# Mutations at the interface between a nanobody and FliW

The target is the flagellar assembly factor FliW from Paenibacillus, or possibly one domain of it: MISRQFSFKGSILGFEDFDAFDLKEIEGTSFYQLEALDNSEIKFVVINPFDWKNDYSFILDNSCKEGLKLNDPNDALVMNIVTIKDPFTSSTVNYAAPLVMNVDNGLAMQFVIQDNKTYSSKTPLFDAVKEGGE

The starting binder is a 122-residue nanobody (VHH): QVQLVESGGGVVQAGGSLRLSCAASGSTDIILVMAWYRQAPGNVRRLVAAIGDDGIVLNYEDSVRGRFTISRDNAENTVSLQMNSLKPEDTAIYYCNVLLFDRNRGSLESSWGQGTQVTVSS

The predicted pose of the binder on its target:
């Protein structure tokens, strides 16, 4: 099980009191968990969006690149927060505000995509038009 | 801690049928997804089929669509895979998998069965 720590410096909207998070892969699945180091009750289910929506893309603005000290695009790890619902098939993903992490230095932030017309903060996790989706 | 018990594997002639079953026990967590994976010799483990907690099928591998049917019994916490029109390329170890959600802790976990061998002879 792979685990990485990232400093968000209060940038996760609604959770500004929390800085350091542990990102943990759930082995054998497409899901990850992001958990605050100083409060285990603060945690998020996240996904790698490129595995779920193959055309997902956005432009990372210069202030985000500078804040993350992101000089090599290969250092960028992108994750999106999932809201688990009942039933599970009604769960949603926030594609409008990805989490962007620099795997080289451990800096991270929640980035709000400037073009709001393309992605919703409550996109169905399961694509109704995609046959055989996960 | 959840325990998964698989059954139904075996040897069958091409064109035959088998039904795999997997029962989950010991969990207080919500079982969001029940799934079957398979691993052929020399290959990585790959998803075969998955079904959500509302009985809606989430996925079938393309090569098994129309031949395999996944189903789930929430009262018994059991997932089944009906495998019809079996082919030699279906030969693999089949693994049961569950995705668990602990509402009290807000955490996801997965658990795996030990695997059951399916062998399809020509």
């Amino acid at each position: 099980m792979i685990s990485r720590q990232f400093s968000f410096k209060g940038s996760i909207l609604g959770f500004e009191d929390f800085d350091a998070f542990d990102l943990k892969e759930i082995e054998g699945t497409s899901f990850y968990q992001l958990e605050a180091l100083d409060n285990s009750e603060i945690k998020f289910v996240v996904i790698n969006p490129f595995d779920w929506k193959n055309d997902y893309s956005f432009i990372l603005d210069n202030s985000c690149k500078e804040g993350l000290k992101l000089n090599d695009p290969n250092d960028a790890l992108v994750m999106n927060i999932v809201t688990i619902k009942d039933p599970f098939t009604s769960s949603t993903v926030n594609y409008a505000a990805p989490l962007v992490m620099n795997v080289d230095n451990g800096l991270a932030m929640q980035f709000v995509i400037q073009d709001n017309k393309t992605y919703s903060s409550k996109t169905p996790l399961f694509d109704a038009v995609k046959e055989g989706g996960e | 801690q959840v325990q998964l018990v698989e059954s139904g594997g075996g040897v069958v002639q091409a064109g035959g049928s088998l039904r795999l079953s997997c029962a989950a026990s010991g969990s207080t967590d919500i079982i969001l997804v029940m799934a079957w994976y398979r691993q052929a010799p020399g290959n990585v483990r790959r998803l075969v089929a998955a079904i959500g907690d509302d009985g809606i099928v989430l996925n079938y591998e393309d090569s098994v669509r129309g031949r395999f049917t996944i189903s789930r019994d929430n009262a018994e916490n059991t997932v089944s895979l009906q495998m019809n029109s079996l082919k030699p390329e279906d030969t693999a170890i089949y693994y049961c998998n569950v995705l668990l959600f602990d509402r009290n802790r807000g955490s996801l976990e997965s658990s795996w069965g030990q695997g059951t061998q399916v062998t399809v002879s020509s």

The site on FliW combines strand residues (Phe31, Gln33 and Lys43 to Val45) with a loop from Ile26 to Thr29 and a loop-to-helix segment from Ile84 to Thr89. Glu41, Phe126 and Glu131 also belong to it. Residues are numbered sequentially along each chain, not by an antibody scheme, and all mutations are in the nanobody.

All structures and changes in binding described here come from computation, not from experiment. Each design is compared with the working design, the best one up to that point.

## CDR3 near FliW Ile84 and Lys43

Design 1 makes the CDR3 mutation Phe101→Tyr. The starting nanobody cannot be placed reliably on FliW, so Phe101 has no assignable contacts. The mutant is predicted to bind more tightly and becomes the working design. Tyr101 rests against FliW Ile84. The added hydroxyl may suit a partly exposed position, although the contacts do not show why it helps.

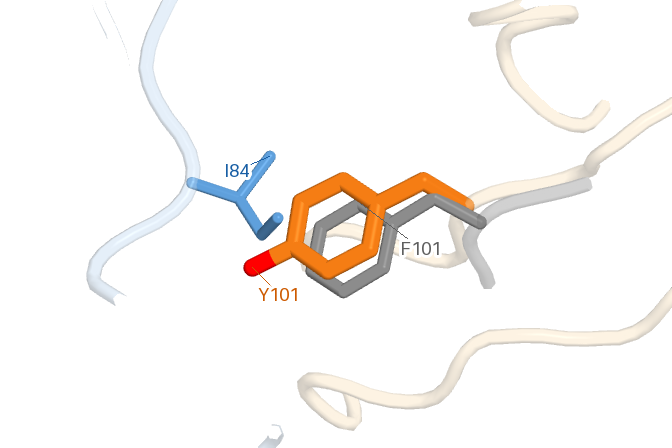
Phe101→Tyr beside FliW Ile84, with the old side chain in gray, the new one in orange and target residues in blue. These views use one predicted model apiece and draw its polar contacts as dashes; only those that persist from model to model count as bonds in the text.

Design 2 combines Tyr101→Arg with Gly106→Trp, replacing the ring on FliW Ile84 and a CDR3 glycine that grazes FliW Gln33, Lys43 and Val45. It scores below the working design and is discarded. The model no longer settles on a binding position. Charge beside Ile84 or bulk at position 106 could be responsible.

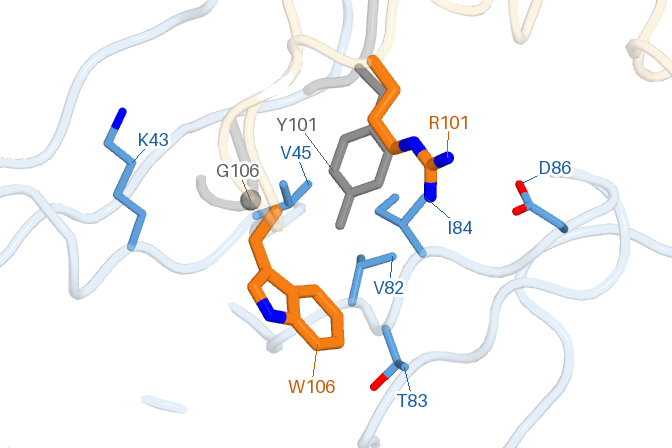
Gly106→Trp and Tyr101→Arg, with FliW residues including Lys43, Val45, Ile84 and Asp86.

Design 3 changes the same lightly contacting glycine on its own, as Gly106→Asn. The mutation is predicted to boost binding and is kept. Asn106 forms a hydrogen bond to the backbone of FliW Lys43, suggesting that a compact amide can satisfy a free backbone group on this strand.

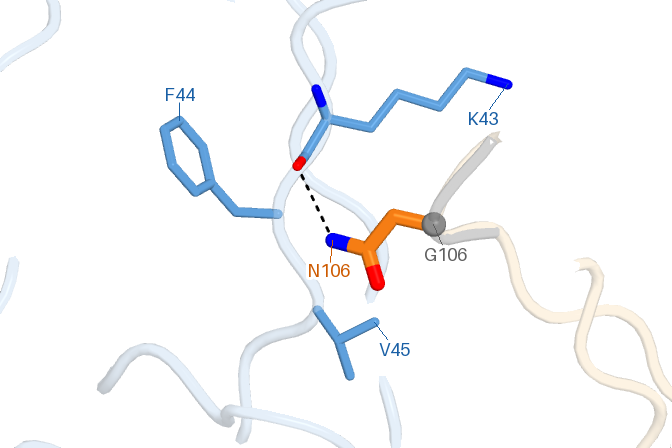
Gly106→Asn beside FliW Lys43, Phe44 and Val45.

## The loops around FliW Ile84 to Thr89

Design 4 introduces Ile30→Arg in CDR1, where the isoleucine has no persistent contact with the target. Predicted affinity is higher, and this becomes the working design. Arg30 lies along FliW Asp86, forms a salt bridge with it and hydrogen-bonds to the backbone of FliW Lys85. Its reach and positive charge probably account for the gain, which comes even though the nanobody's Arg105 now sits near the like-charged FliW Lys43.

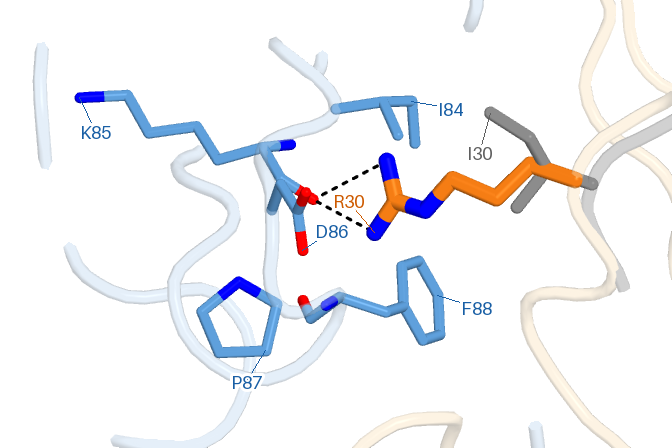
Ile30→Arg with the FliW segment from Ile84 to Phe88.

Design 5 carries Ile56→Phe in CDR2, with Tyr101→Ile and Ser110→Arg in CDR3. Beforehand, Ile56 brushes FliW Thr89, Tyr101 covers FliW Ile84, and Ser110 hydrogen-bonds to the backbone of FliW Glu27. The result is expected to be a much weaker binder and is dropped. Its placement on the target is uncertain, and the loss cannot be assigned to any one mutation.

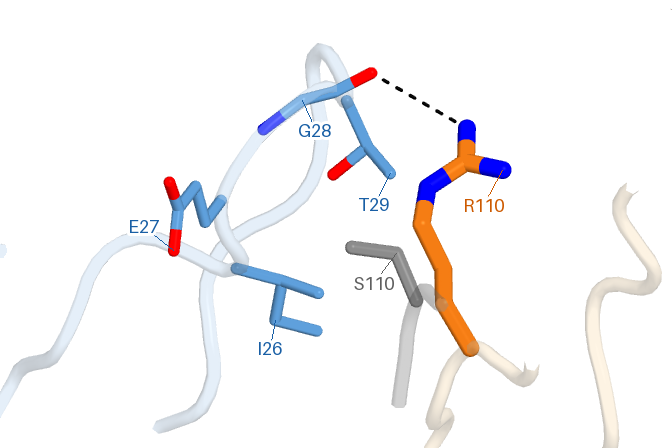
Ser110→Arg beside FliW Ile26, Glu27, Gly28 and Thr29.

Design 6 makes Arg103→Gly, at a CDR3 residue with no lasting target contact. It scores far below the working design and is not kept. The glycine makes no lasting contact either, but the nanobody's Arg30 loses its hold on FliW Lys85 and Asp86, while its Leu58 and Leu108 pick up FliW Thr89 and Ile84, respectively. The effect appears indirect, perhaps through a more flexible CDR3 or the loss of charge facing an acidic protein.

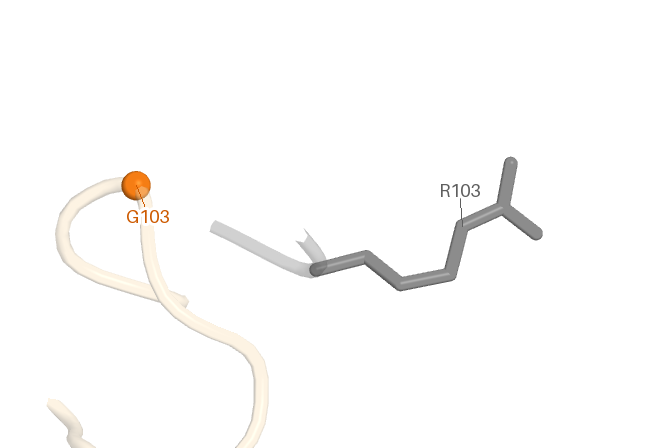
Arg103→Gly, with the old binder laid onto the new pose and no FliW residue close enough to be drawn.

Design 7 pairs Arg30→Tyr with Tyr101→Ser, replacing the residues that engage FliW Lys85 and Asp86, and FliW Ile84. Predicted affinity is essentially unchanged, so the working design stands. Neither new side chain holds the target, and the nanobody also loses its Leu32 contact with FliW Ile84 and its Asn106 hydrogen bond. However, its Arg105 leaves FliW Lys43 to contact Ile84 and pair with Asp86, and its Asp102 forms a salt bridge with Lys43. These substitute contacts probably offset the losses.

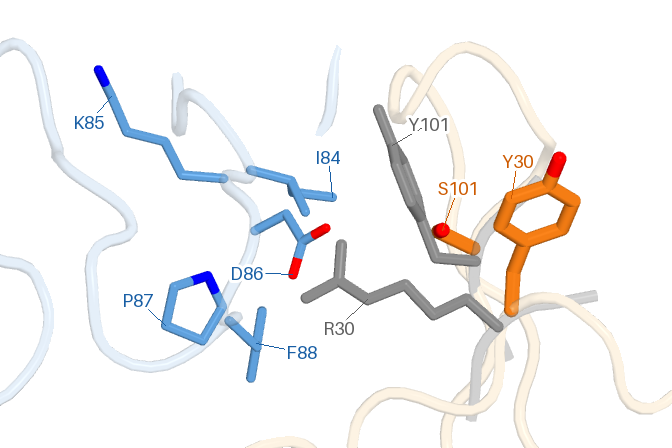
Arg30→Tyr and Tyr101→Ser with FliW Ile84, Lys85, Asp86, Pro87 and Phe88.

## CDR2 and CDR3 along the FliW strands and nearby loops

Design 8 makes Asn106→Thr, replacing the residue bonded to the backbone of FliW Lys43. It is predicted to bind more weakly, and the asparagine is retained. Thr106 only skims FliW Glu41 and Lys43, and the nanobody shifts, breaking its Arg30 contacts. New links from nanobody Leu99, Asp102 and Ser107 to FliW Phe88, Lys43 and Gln33, respectively, do not compensate. Threonine is polar, but its shorter, branched side chain probably cannot reproduce the amide's geometry.

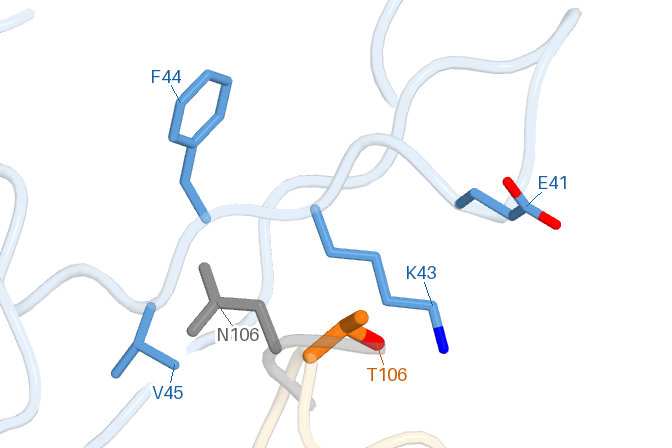
Asn106→Thr with FliW Glu41, Lys43, Phe44 and Val45.

Design 9 combines Ala50→Gln and Asn59→Ser in CDR2 with Leu108→Ile in CDR3. Ala50 has no regular target contact, and Asn59 just reaches FliW Gly133. Leu108 nestles among FliW Ile26, Phe31 and Val45, with its backbone hydrogen-bonded to FliW Gln33. The design scores level with the working design and is not adopted. Ile108 preserves the leucine's contacts, suggesting that this hydrophobic patch accepts either isomer. Gln50 stays unengaged, Ser59 meets FliW Gly132, and nanobody Asp53 gains contact with FliW Phe88.

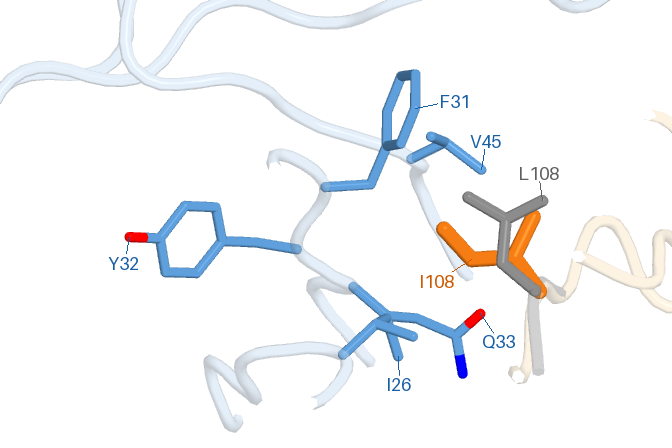
Leu108→Ile among FliW Ile26, Phe31, Tyr32, Gln33 and Val45.

Design 10 carries Gly52→Ala and Ile56→Val in CDR2, and Arg105→Phe in CDR3. Gly52 has no stable contact, Ile56 lightly touches FliW Thr89, and Arg105 lies near FliW Lys43. The combination is expected to be a stronger binder, and all three mutations go forward. Ala52 now grazes FliW Thr89, Val56 sits more snugly against it, and Phe105 lies on FliW Glu41 and Lys43. Relief of charge repulsion and a closer CDR2 fit are both plausible causes.

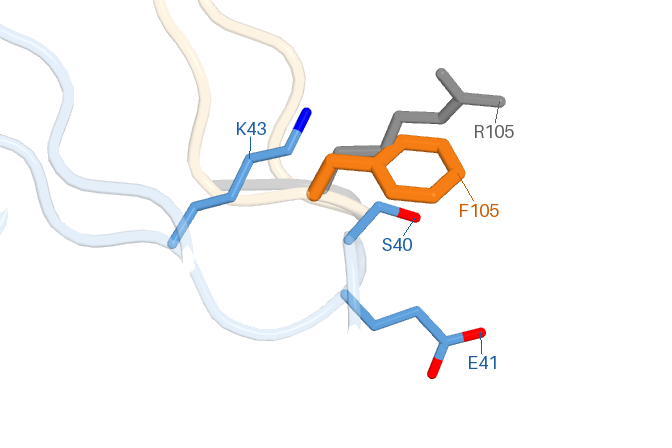
Arg105→Phe beside FliW Ser40, Glu41 and Lys43.

Design 11 makes Ser110→Thr at the hydrogen bond to the FliW Glu27 backbone. Predicted affinity hardly moves, and the serine stays. Thr110 makes the same bond, as its shared hydroxyl would suggest, while the nanobody's framework Trp112 loses contact with FliW Gly28.

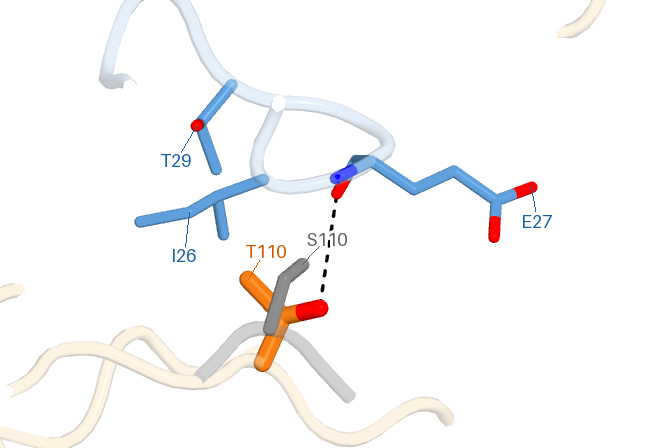
Ser110→Thr with FliW Ile26, Glu27 and Thr29.

Design 12 joins Asn104→Arg and Ser107→Ala in CDR3. Asn104 has no consistent target contact, and Ser107 is in marginal contact with FliW Gln33 and Lys43. The pair scores above the working design and is carried forward. Arg104 remains unengaged and Ala107 keeps the same slight contacts, so the contacts do not explain the gain. Loop shape or overall charge may contribute.

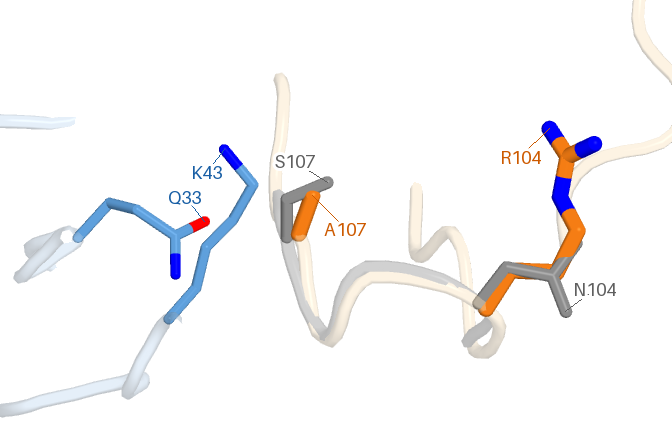
Ser107→Ala and Asn104→Arg with FliW Gln33 and Lys43.

## The FliW Phe31 patch and its surroundings

Design 13 makes Leu108→Arg, at the residue seated on FliW Ile26, Phe31 and Val45. The mutation is predicted to diminish binding sharply and is rejected. No dependable binding position remains. Given that isoleucine is accommodated here, the likely cause is a long, charged side chain forced into a nonpolar patch.

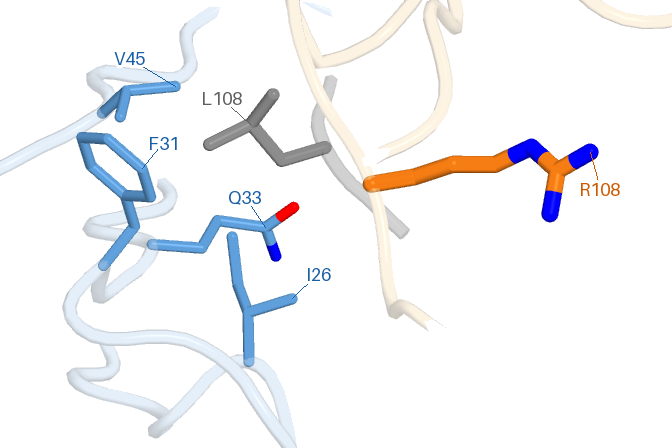
Leu108→Arg among FliW Ile26, Phe31, Gln33 and Val45.

Design 14 combines Asp54→Phe and Leu58→Met in CDR2 with Ser110→His in CDR3. Asp54 contacts FliW Pro87 and Thr89 and hydrogen-bonds to the latter, Leu58 leans on FliW Phe126, and Ser110 bonds to the FliW Glu27 backbone. Predicted affinity is lower, and the mutations are set aside.

Met58 extends its contacts to FliW Phe31, Phe88 and Gly132. His110 keeps the bond while lying against FliW Ile26 and Glu27, and framework Tyr37 and Arg45 of the nanobody gain contacts with FliW Glu27 or Gly28. However, Phe54 retains only FliW Pro87, and the Arg30 interactions disappear. The lost polar contacts may outweigh the additions, though no mutation is tested separately.

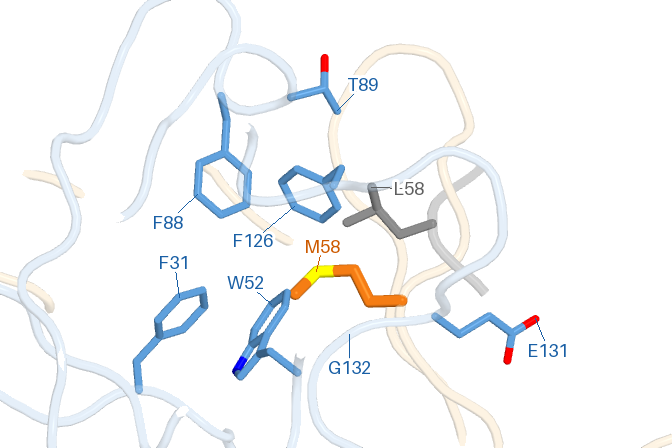
Leu58→Met with FliW residues including Phe31, Phe88, Phe126 and Gly132.

Design 15 makes Asn106→Phe. In the working design, this asparagine bonds to the FliW Lys43 backbone and, through its own backbone, to FliW Gln33. The mutant is predicted to bind far more weakly and is discarded. Phe106 loses both bonds and only brushes FliW Gln33, Lys43 and Val45. As with glycine and threonine, the missing amide is a likely explanation, and the ring's bulk may add to the cost.

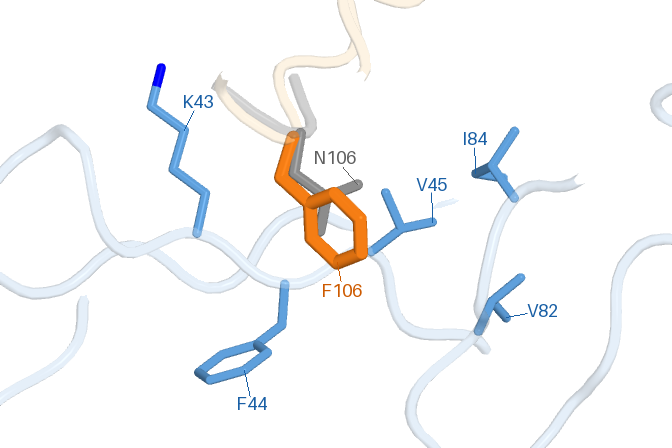
Asn106→Phe with FliW Lys43, Phe44, Val45, Val82 and Ile84.

Design 16 introduces Leu99→Met in CDR3, where the leucine rests on FliW Phe31. It scores about the same as the working design, which stays in place. Met99 also reaches FliW Thr29 and Phe88, but the salt bridge between the nanobody's framework Arg65 and FliW Glu131 is lost. Either hydrophobic side chain appears adequate.

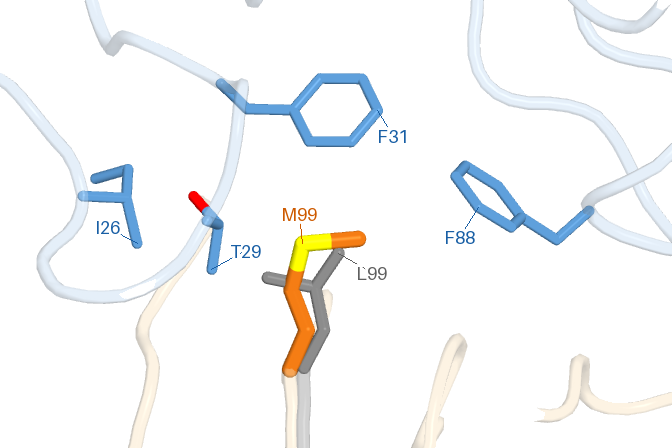
Leu99→Met with FliW Ile26, Thr29, Phe31 and Phe88.

Design 17 carries Asn59→Val, Asn106→Glu and Leu108→Phe. Asn59 makes glancing contact with FliW Glu131, Asn106 bonds to FliW Gln33 and Lys43, and Leu108 fills the patch at FliW Phe31. Predicted affinity is much lower, and the design is dropped. The model cannot position it with confidence. Loss of the amide at 106 would fit the earlier results, and a ring may crowd position 108, but the effects are not separable.

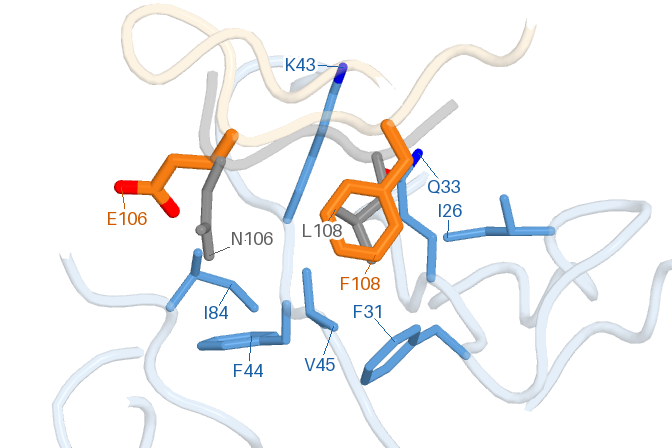
Leu108→Phe and Asn106→Glu with FliW residues including Ile26, Phe31, Gln33, Lys43 and Val45.

Design 18 makes Asp53→Ser in CDR2. The aspartate lies against FliW Phe88 and hydrogen-bonds to its backbone, while sitting near the like-charged FliW Asp86. The mutant is expected to be a weaker binder and is not kept. Ser53 has no sustained contact, and the Arg30 interactions are lost, although nanobody Tyr37 moves against FliW Gly28. The aspartate's contacts seem to be worth more than its repulsion costs, and it may also help position Arg30.

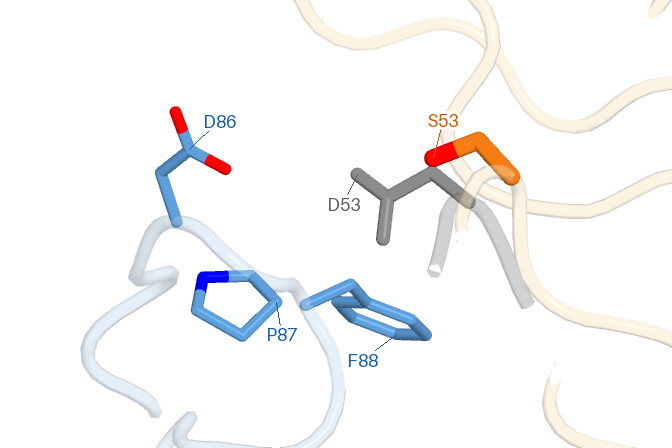
Asp53→Ser beside FliW Asp86, Pro87 and Phe88.

## The complete interface

The best design overall is design 12, which scores far above the starting nanobody and has a confidently modelled interface. It carries Ile30→Arg, Gly52→Ala, Ile56→Val, Phe101→Tyr, Asn104→Arg, Arg105→Phe, Gly106→Asn and Ser107→Ala.

Its sequence is: QVQLVESGGGVVQAGGSLRLSCAASGSTDRILVMAWYRQAPGNVRRLVAAIADDGVVLNYEDSVRGRFTISRDNAENTVSLQMNSLKPEDTAIYYCNVLLYDRRFNALESSWGQGTQVTVSS

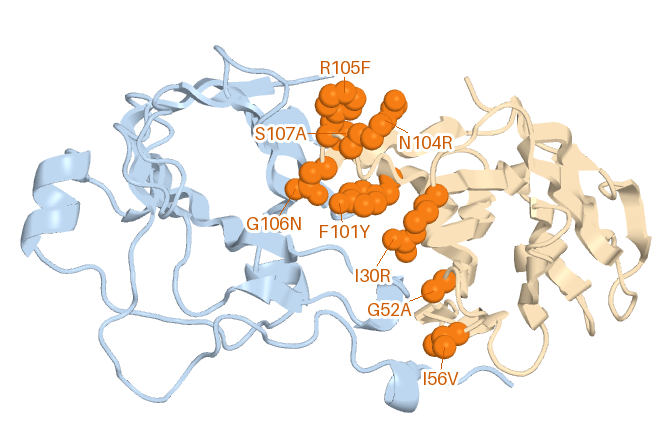
The whole final complex, with FliW in pale blue, the nanobody in pale orange and side chains that differ from the start as orange spheres.

On the FliW strands, the predictions favor leucine or isoleucine at nanobody position 108, against FliW Ile26, Phe31 and Val45, and a hydrophobic neighbor at 99. They favor asparagine at 106 to bond with the FliW Lys43 backbone, and serine or threonine at 110 for the FliW Glu27 backbone. Phenylalanine at 105, beside FliW Glu41, appears suitable but is supported only in combination.

Along FliW Ile84 to Thr89, the predictions favor a positive partner for Asp86, supplied here by nanobody Arg30, although a rearranged interface can use Arg105 instead. Nanobody Tyr101, Leu32 and Val33 cover FliW Ile84 and Phe88. In CDR2, Asp53 and Asp54 hydrogen-bond to FliW Phe88 and Thr89, while Val56 and Leu58 add nonpolar contact with FliW Thr89 and Phe126.

The predictions argue against arginine at nanobody position 108, bulky or branched replacements at 106, serine at 53, and glycine at 103 even though that position makes no steady contact. Additional contacts do not by themselves raise predicted affinity, particularly when they displace the hydrogen bonds and charge pairing already in place.